# Editing a minibinder against Micrurus spixii exodeoxyribonuclease III

The binder covered a largely hydrophobic set of β-strands and their neighbouring loops on exodeoxyribonuclease III from Micrurus spixii, possibly a single domain of that protein. All structures were computed, and the effect of each edit was inferred from those predictions rather than measured.

Target: MGEELNVISININGLNSAKKRRKILGKLCKEKTDIISLQEIHIQKSDEKYLEYPKLGKLFTSPADKKKKKGIAVYIREEIKTKLVFVDPNGRILMLEIWLPHKKVLFAFIYAPNEKQQEFYKNLHEKIVEFEQKNVCIIGDFNAIMAYRRDYKGEKREKKRILPKACLEMFK

Starting binder, 63 residues: MALRRSGFAVPLTNENGNQIFLVDVSAAADDDSAVLSSSSFEFEPLDKEDGILRFRLRSVPDQ

Here is the predicted structure of the unmutated complex.
């Protein structure tokens, strides 16, 4: 029986407003959560101090300059041993080593683009391989699509969430 | 269109034998009540309200 992590993930759609930061982060403090992952924070590197919130735990960011509709922030409960290992310059990949009760895990927090996905997933794969970790957990917005599964007659049977082709090719 | 706010998990093993667990927080799986697992992780979706996805991850002990 392993220990469990409670995780919250939010595409927040911007945190440049001090009023919004205060309201949202204050609400999150009332959750009993080990990991909080925020996407689309819209906070550049020079402003990441405004995301510091000790009651939520340790803060890690992948900020994005000048593009505004990107960025990742992750809060990790203070008691969980964590090491920052990679931040991409485009606010779409944040990688942490996290020591869980039974194993060390490479966590990659992502916010995949809707264009040039092959380039994104190739870069992600190269970074993951670089760390040679046996256990990898990739969490985030994969920009996955809905596709119909078809029977042997070509008729549509059911609509299922599938990973992007570029992602699947990366992990073959 | 609302599918962006759903989440699901896919366990994979790459050609090098690495255990990779993908958790897509933009969409819910059609069978949300199922716990998805690999040799290393279990994923349990909890709720998805107002764009907030809550779930659990468990590390699986070595056997």
């Amino acid at each position: 029986m392993g220990e469990e992590l409670n995780v919250i993930s939010i595409n927040i759609n911007g945190l440049n407003s001090a009023k919004k930061r205060r309201k949202i982060l204050g609400k999150l403090c009332k959750e009993k959560t080990d990991i909080i992952s925020l996407q689309e924070i819209h906070i550049q590197k020079s402003d990441e101090k405004y995301l510091e919130y000790p009651k939520l735990g340790k803060l890690f960011t992948s900020p994005a300059d000048k593009k505004k509709k990107k960025g990742i922030a992750v809060y990790i409960r203070e008691e969980i041993k964590t090491k920052l290992v990679f931040v991409d310059p485009n606010g779409r990949i944040l990688m942490l080593e996290i020591w869980l009760p039974h194993k060390k895990v490479l966590f990659a927090f992502i916010y995949a683009p809707n264009e040039k996905q092959q380039e994104f997933y190739k870069n992600l794969h190269e970074k993951i391989v670089e760390f040679e970790q046996k256990n990898v957990c990739i969490i985030g917005d994969f920009n996955a699509i809905m596709a119909y599964r078809r029977d042997y007659k070509g008729e549509k049977r059911e609509k299922k969430r599938i990973l992007p082709k570029a992602c699947l090719e990366m992990f073959k | 269109m609302a599918l962006r706010r759903s989440g699901f998990a896919v366990p994979l093993t790459n050609e090098n034998g690495n255990q990779i667990f993908l958790v897509d927080v933009s969409a819910a799986a059609d069978d949300d009540s199922a716990v998805l697992s690999s040799s290393s992780f279990e994923f349990e979706p909890l709720d998805k309200e107002d764009g907030i996805l809550r779930f659990r991850l468990r590390s699986v002990p070595d056997q």

Binder strand 2 paired with the target from Lys134 to Gly140, and binder strand 4 from Leu5 to Ser9. Each design was built on and compared with the best so far, the working design.

## N18Q/F21L

In strand 2, binder Asn18 grazed target Gln133 and Lys134, while Phe21 paired with target Val136 and Ile138 and leaned on Cys137. Predicted binding was stronger, and this became the working design. Gln18 hydrogen-bonded to the backbone of target Ile128 and Gln133, and Leu21 kept the old contacts. Glutamine's extra reach may have helped, though neither edit was tried alone.

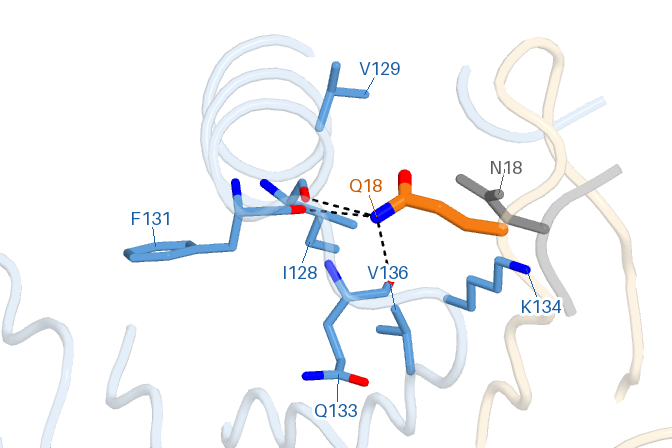
N18Q near target Ile128 and Gln133, with the old side chain gray, the new one orange and target residues blue. Only one of the repeated predictions is pictured each time, with dashes for its possible hydrogen bonds; the text goes by what most predictions agree on, which may be fewer bonds.

## R5P/D24E

Binder Arg5 had no lasting target contact. Asp24 hydrogen-bonded to the backbone of target Phe142 and lay against Leu163, near the like-charged Asp141. The pair was predicted to be strongly deleterious. Pro5 stayed free, while Glu24 traded Leu163 for Ala144 without escaping Asp141. These small changes did not explain the loss.

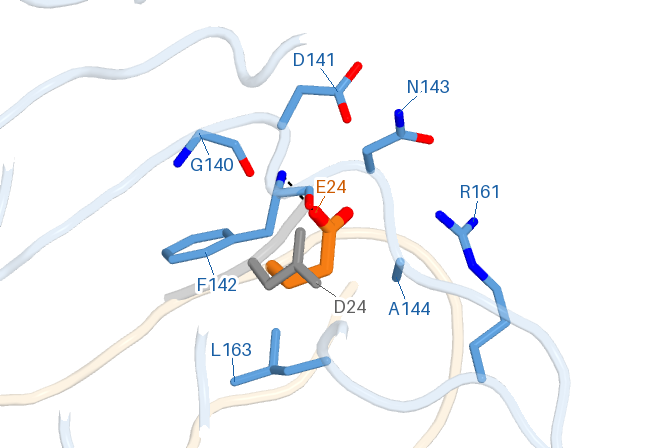
D24E beside target Asp141, Phe142, Ala144 and Leu163.

## L53M/S59D

In strand 4, binder Leu53 paired with target Ser9, and Ser59 touched target Leu100 and Lys103 and hydrogen-bonded to the Pro101 backbone. The edits were expected to help, and both were carried forward. Met53 added side-chain contact with Ser9. Asp59 hydrogen-bonded to target His102 and the backbone of His102 and Lys103, suggesting that a short carboxylate suited this loop.

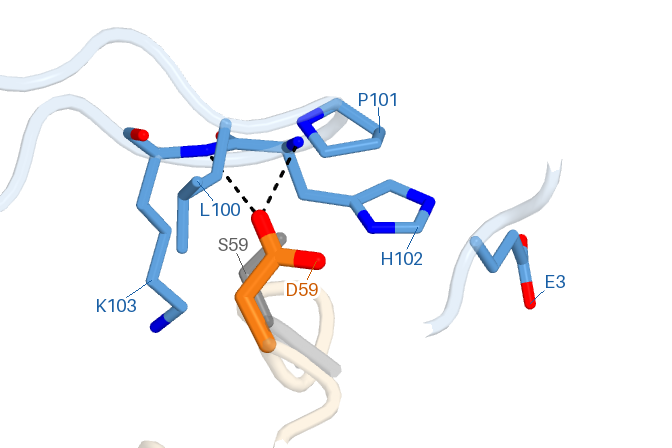
S59D at the target's Leu100 to Lys103 segment.

## L21M/S40T/L46S

Binder Leu21 rested on target Cys137, Ser40 hydrogen-bonded to target Asn135, and Leu46 brushed target Asn6. Predicted binding fell sharply. Met21 and Thr40 kept the old contacts, but Ser46 made none, and binder Arg56 lost its bonds to target Glu4 and Asn6. Leu46 may have supported that neighbouring strand.

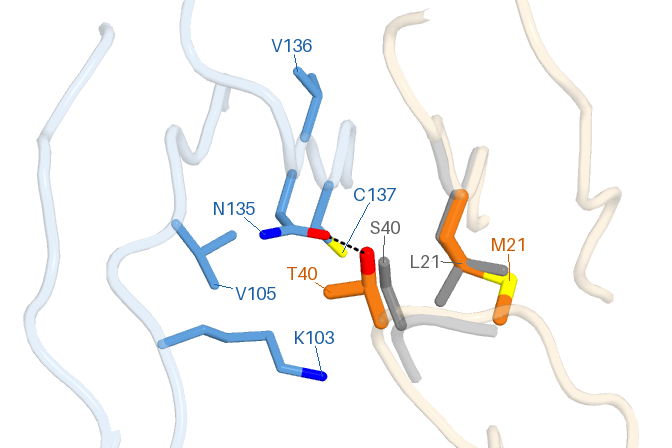
L21M and S40T near target Lys103, Asn135 and Cys137.

## A28Y/L57N

Binder Ala28 made a backbone hydrogen bond to target Arg161, while Leu57 paired with target Leu5 and nestled against Phe107. The changes were expected to hurt badly. The binder repositioned, with Tyr28 reaching target Asn11 and Asp141 and Asn57 losing contact. A polar amide probably suited the hydrophobic site poorly, though the tyrosine could also have driven the move.

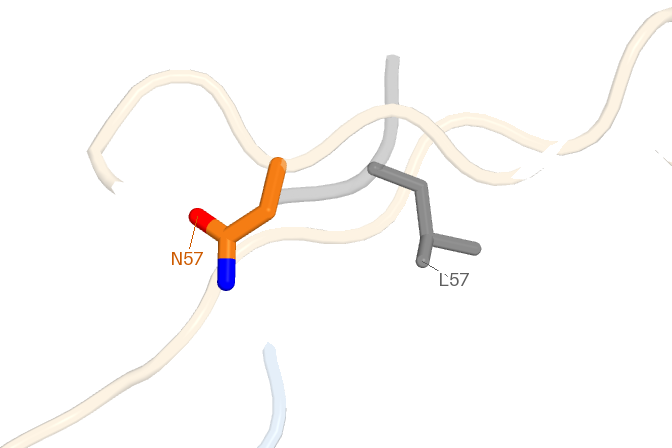
L57N with the old binder laid onto the new pose and no target residue near enough to draw.

## F41H/D62Y

Binder Phe41, in strand 3, covered target Val105 and Asn135 to Cys137, and Asp62 formed a salt bridge with target Lys103. Predicted binding was much weaker. Neither new residue held the target, and the binder shifted. Giving up both a hydrophobic contact and a charge pair was the likely cost.

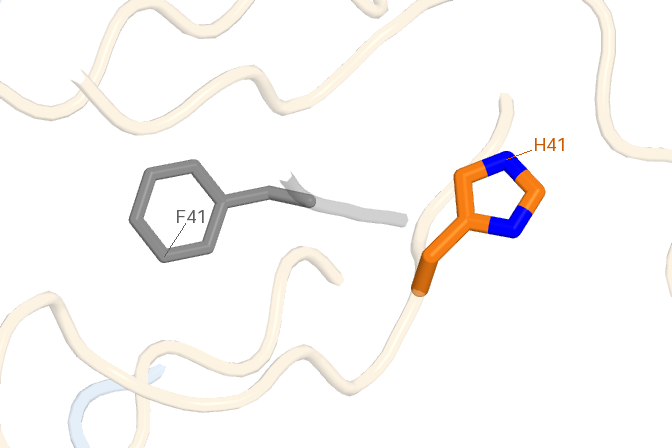
F41H with the old binder laid onto the new pose and no target residue within drawing range.

## D30Y/P61T

Binder Asp30 only skimmed target Arg161, and Pro61 sat against target His102. A large loss of binding was predicted. Tyr30 found no partner, and Thr61 hydrogen-bonded to target Lys103 instead of touching His102. Removing an acid near a basic target loop, or proline's rigidity, may have been responsible.

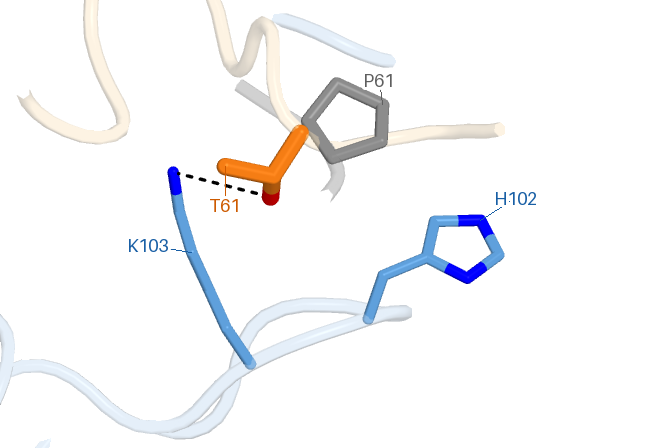
P61T beside target His102 and Lys103.

## F41Y/R58L

Binder Phe41 lay over target Val105 and Val136, and Arg58 ran alongside target Glu4. This pair was predicted to be highly deleterious. Both positions lost their target contacts. The site around Val105 may not have accommodated a hydroxyl, and leucine removed a positive charge beside an acid.

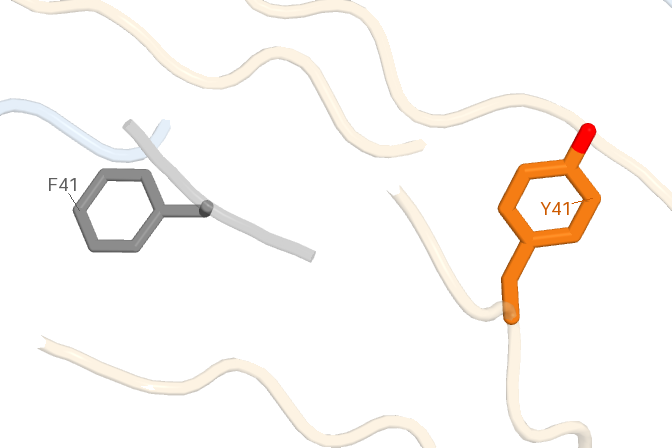
F41Y with the old binder laid onto the new pose and no target residue close enough to show.

## D30L/R58L

Binder Asp30, at the fringe of target Arg161, was replaced along with Arg58, next to target Glu4. Predicted binding dropped steeply. Leu30 made no stable contact. Leu58 still touched Glu4, but binder Arg56 lost its hydrogen bond to target Asn6, as in the previous design. Both edits removed a charge complementary to the nearby target, a plausible cause.

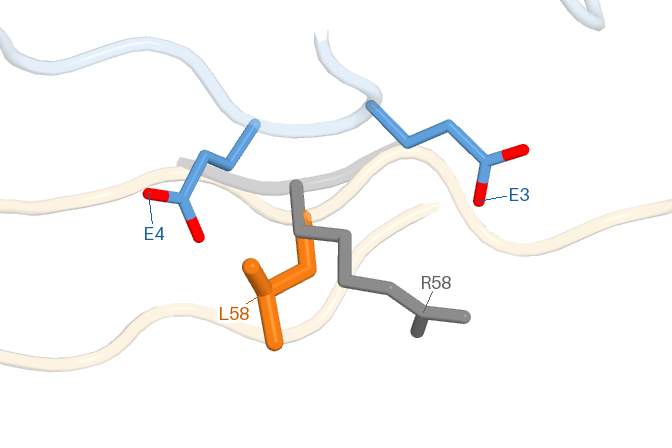
R58L next to target Glu3 and Glu4.

## V23Y/D24E/L57F

Binder Val23 touched target Ile139, Asp24 touched target Phe142 and formed a salt bridge with Arg161, and Leu57 met target Phe107. The combination was expected to hurt greatly. Those contacts survived, with Glu24 adding target Ala144 and Phe57 adding Leu100 and Cys137. The contacts offered no clear explanation, although larger side chains may have crowded the strands.

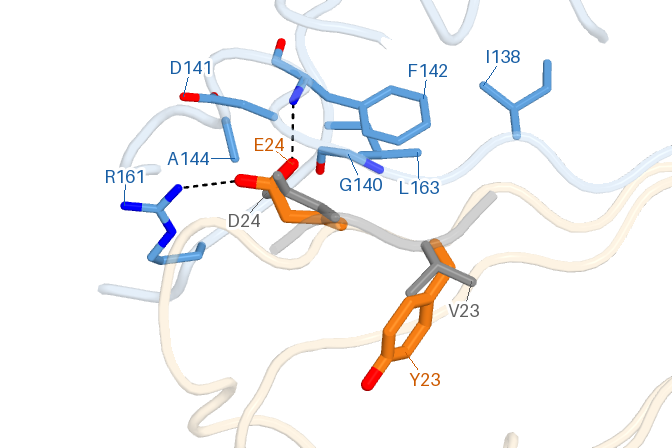
D24E and V23Y near target Ile138, Gly140, Phe142 and Arg161.

## D50K/M53F

Binder Asp50 formed a salt bridge with target Lys27, and Met53 paired with target Ser9. Predicted binding was far weaker. Lys50 switched to target Glu31, and Phe53 paired with target Val7, formerly the partner of binder Phe55. Strand 4 had apparently slipped by two residues, perhaps because of the charge reversal or the bulky ring.

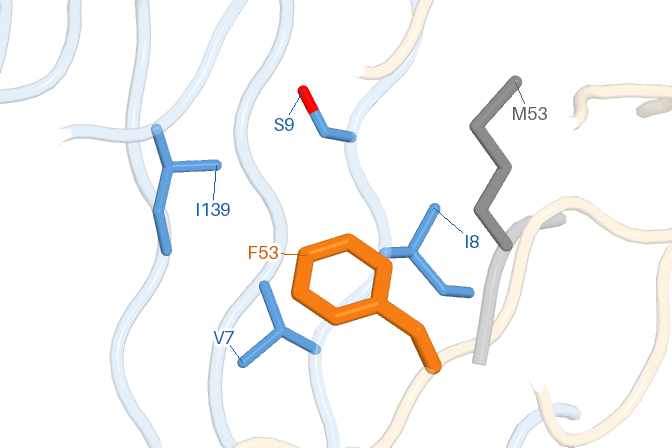
M53F near target Val7, Ser9 and Ile139, with the old binder laid onto the new pose.

## L22V/S26Q/D59L

Binder Leu22 touched target Ile138, Phe142 and Leu163, Ser26 touched target Asp141, and Asp59 bonded to the target's His102 loop. These edits were predicted to be very deleterious. Val22 exchanged Ile138 for target Phe171, and Gln26 stayed by Asp141. Leu59 lost the loop hydrogen bonds, which its side chain could not make, and this probably contributed.

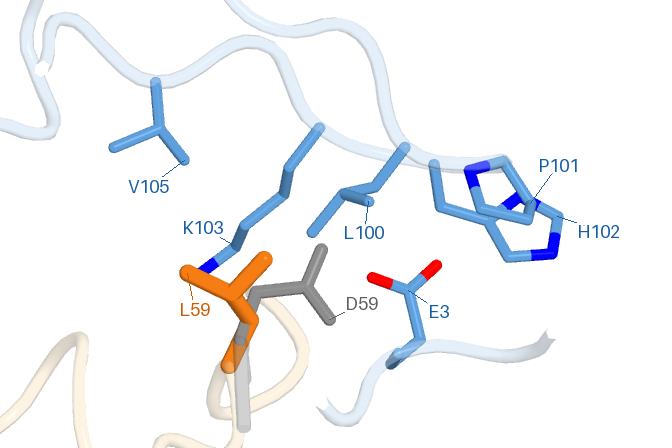
D59L among target Glu3, Leu100, His102, Lys103 and Val105.

## V25Y/A28D/M53L

Binder Val25 lay against target Ser9 and Gly140, Ala28 bonded through its backbone to target Arg161, and Met53 touched target Ser9. Stronger binding was predicted, making this the working design. Tyr25 spread across target Ser9 to Asn11 and Asp141, Asp28 engaged target Lys160 and Arg161, and the restored Leu53 kept its backbone pairing. Binder Ser26 also gained hydrogen bonds to the backbone of target Asn143 and Ala144. A better-seated binder loop was the likely reason.

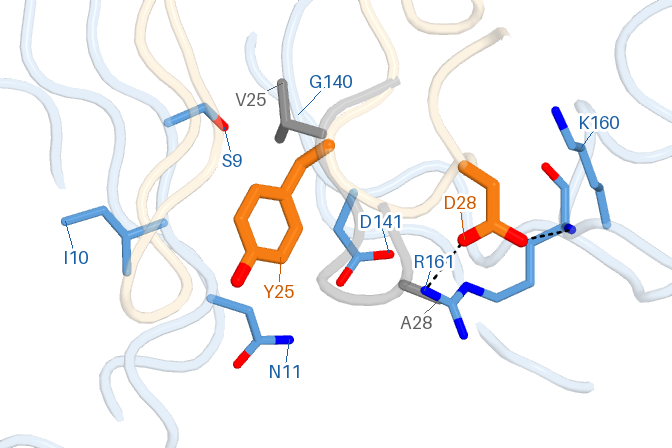
V25Y and A28D near target Ser9, Asn11, Asp141, Lys160 and Arg161.

## Y25F/D59E

Binder Tyr25 reached target Asn11 and Asp141, and Asp59 held target His102 and Lys103. Predicted binding weakened greatly. Phe25 turned toward target Gln39 and Ile139, and binder Ser26 lost its bonds to target Asn143 and Ala144. Glu59 kept only the His102 backbone bond of its former loop bonds. Tyrosine's hydroxyl, aspartate's shorter reach or both may have mattered.

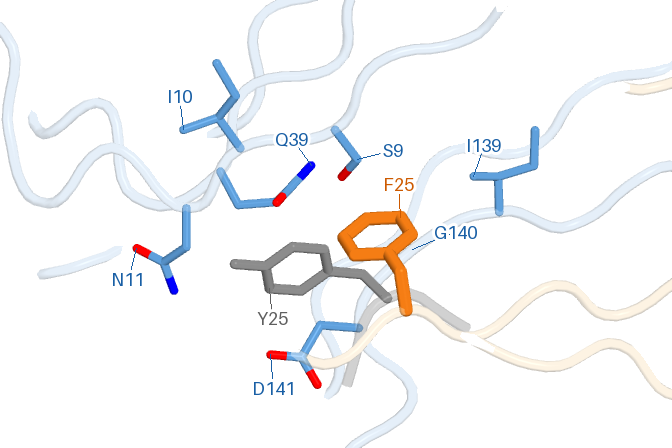
Y25F among target Ser9, Asn11, Gln39, Ile139 and Asp141.

## S26W/F41S/L53Q

Binder Ser26 bonded to target Asn143, Ala144 and Arg161, Phe41 covered target Val105, and Leu53 paired with target Ser9. The trio was expected to hurt severely. The binder moved, Trp26 touched only Arg161, and Ser41 and Gln53 came away from the target. Losing two hydrophobic side chains and serine's hydrogen bonds probably left it poorly anchored.

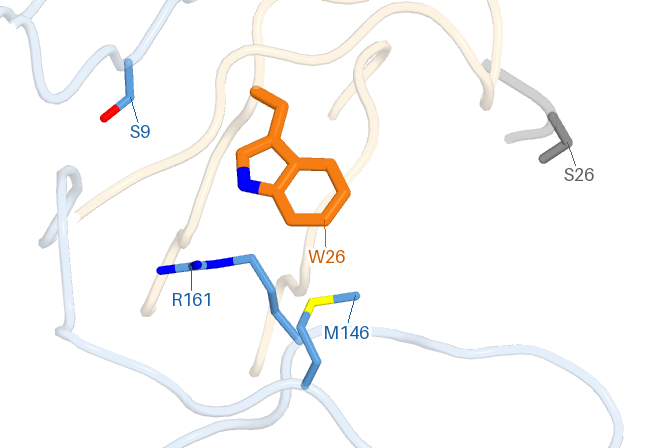
S26W near target Ser9, Met146 and Arg161, with the old binder laid onto the new pose.

## V23M/L46E

Binder Val23 paired with target Ile138 and Gly140 and touched Ile139, while Leu46 made glancing contact with target Asn6. Much weaker binding was predicted. Met23 kept valine's contacts and Glu46 made none, but the binder settled differently. Local contacts did not explain this, though both original residues may have supported the binder's sheet.

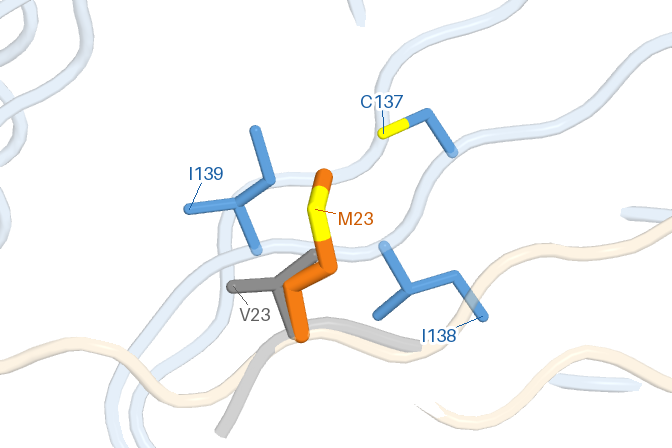
V23M beside target Cys137, Ile138 and Ile139.

## The final design and what the predictions favor

The best design overall came from V25Y/A28D/M53L and differed from the start by N18Q/F21L/V25Y/A28D/S59D. Its modelled interface was confident, and its predicted binding was far stronger than the starting binder's.

Final binder: MALRRSGFAVPLTNENGQQILLVDYSADADDDSAVLSSSSFEFEPLDKEDGILRFRLRDVPDQ

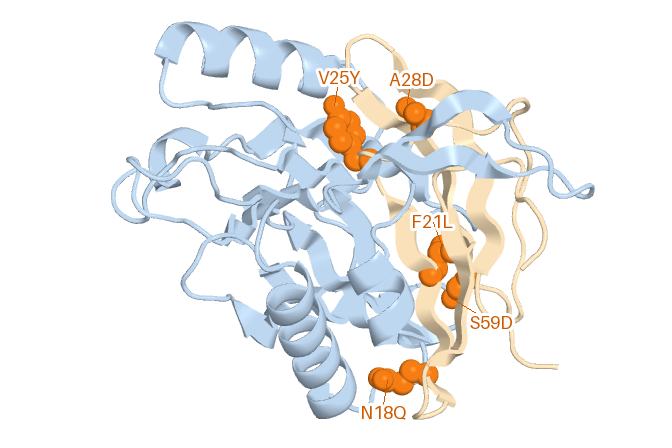
The final complex, with the target pale blue, the binder pale orange and side chains that differ from the start as orange spheres.

Every design combined edits, so preferences at single positions remained inferences. The predictions favored two binder strands, residues 19 to 25 and 53 to 57, paired in register with the target. They favored hydrophobic side chains of moderate size along these strands (Leu21, Leu22, Val23, Leu or Met at 53, and Leu57), with Phe41 over target Val105.

Around that core, they favored binder Gln18 reaching the target backbone, Tyr25 by target Asn11 and Asp141, and a small Ser26 by target Ala144. Short acids suited binder positions 24, 28 and 59, the last at the target's His102 loop, and arginines at 56 and 58 complemented target Glu4.

The predictions argued against replacing binder Phe41, enlarging Val23 or Asp24, making positions 46, 53 or 57 polar, and removing the charges at 30, 50, 58, 59 or 62. Extra contacts from a larger side chain did not by themselves mean stronger predicted binding.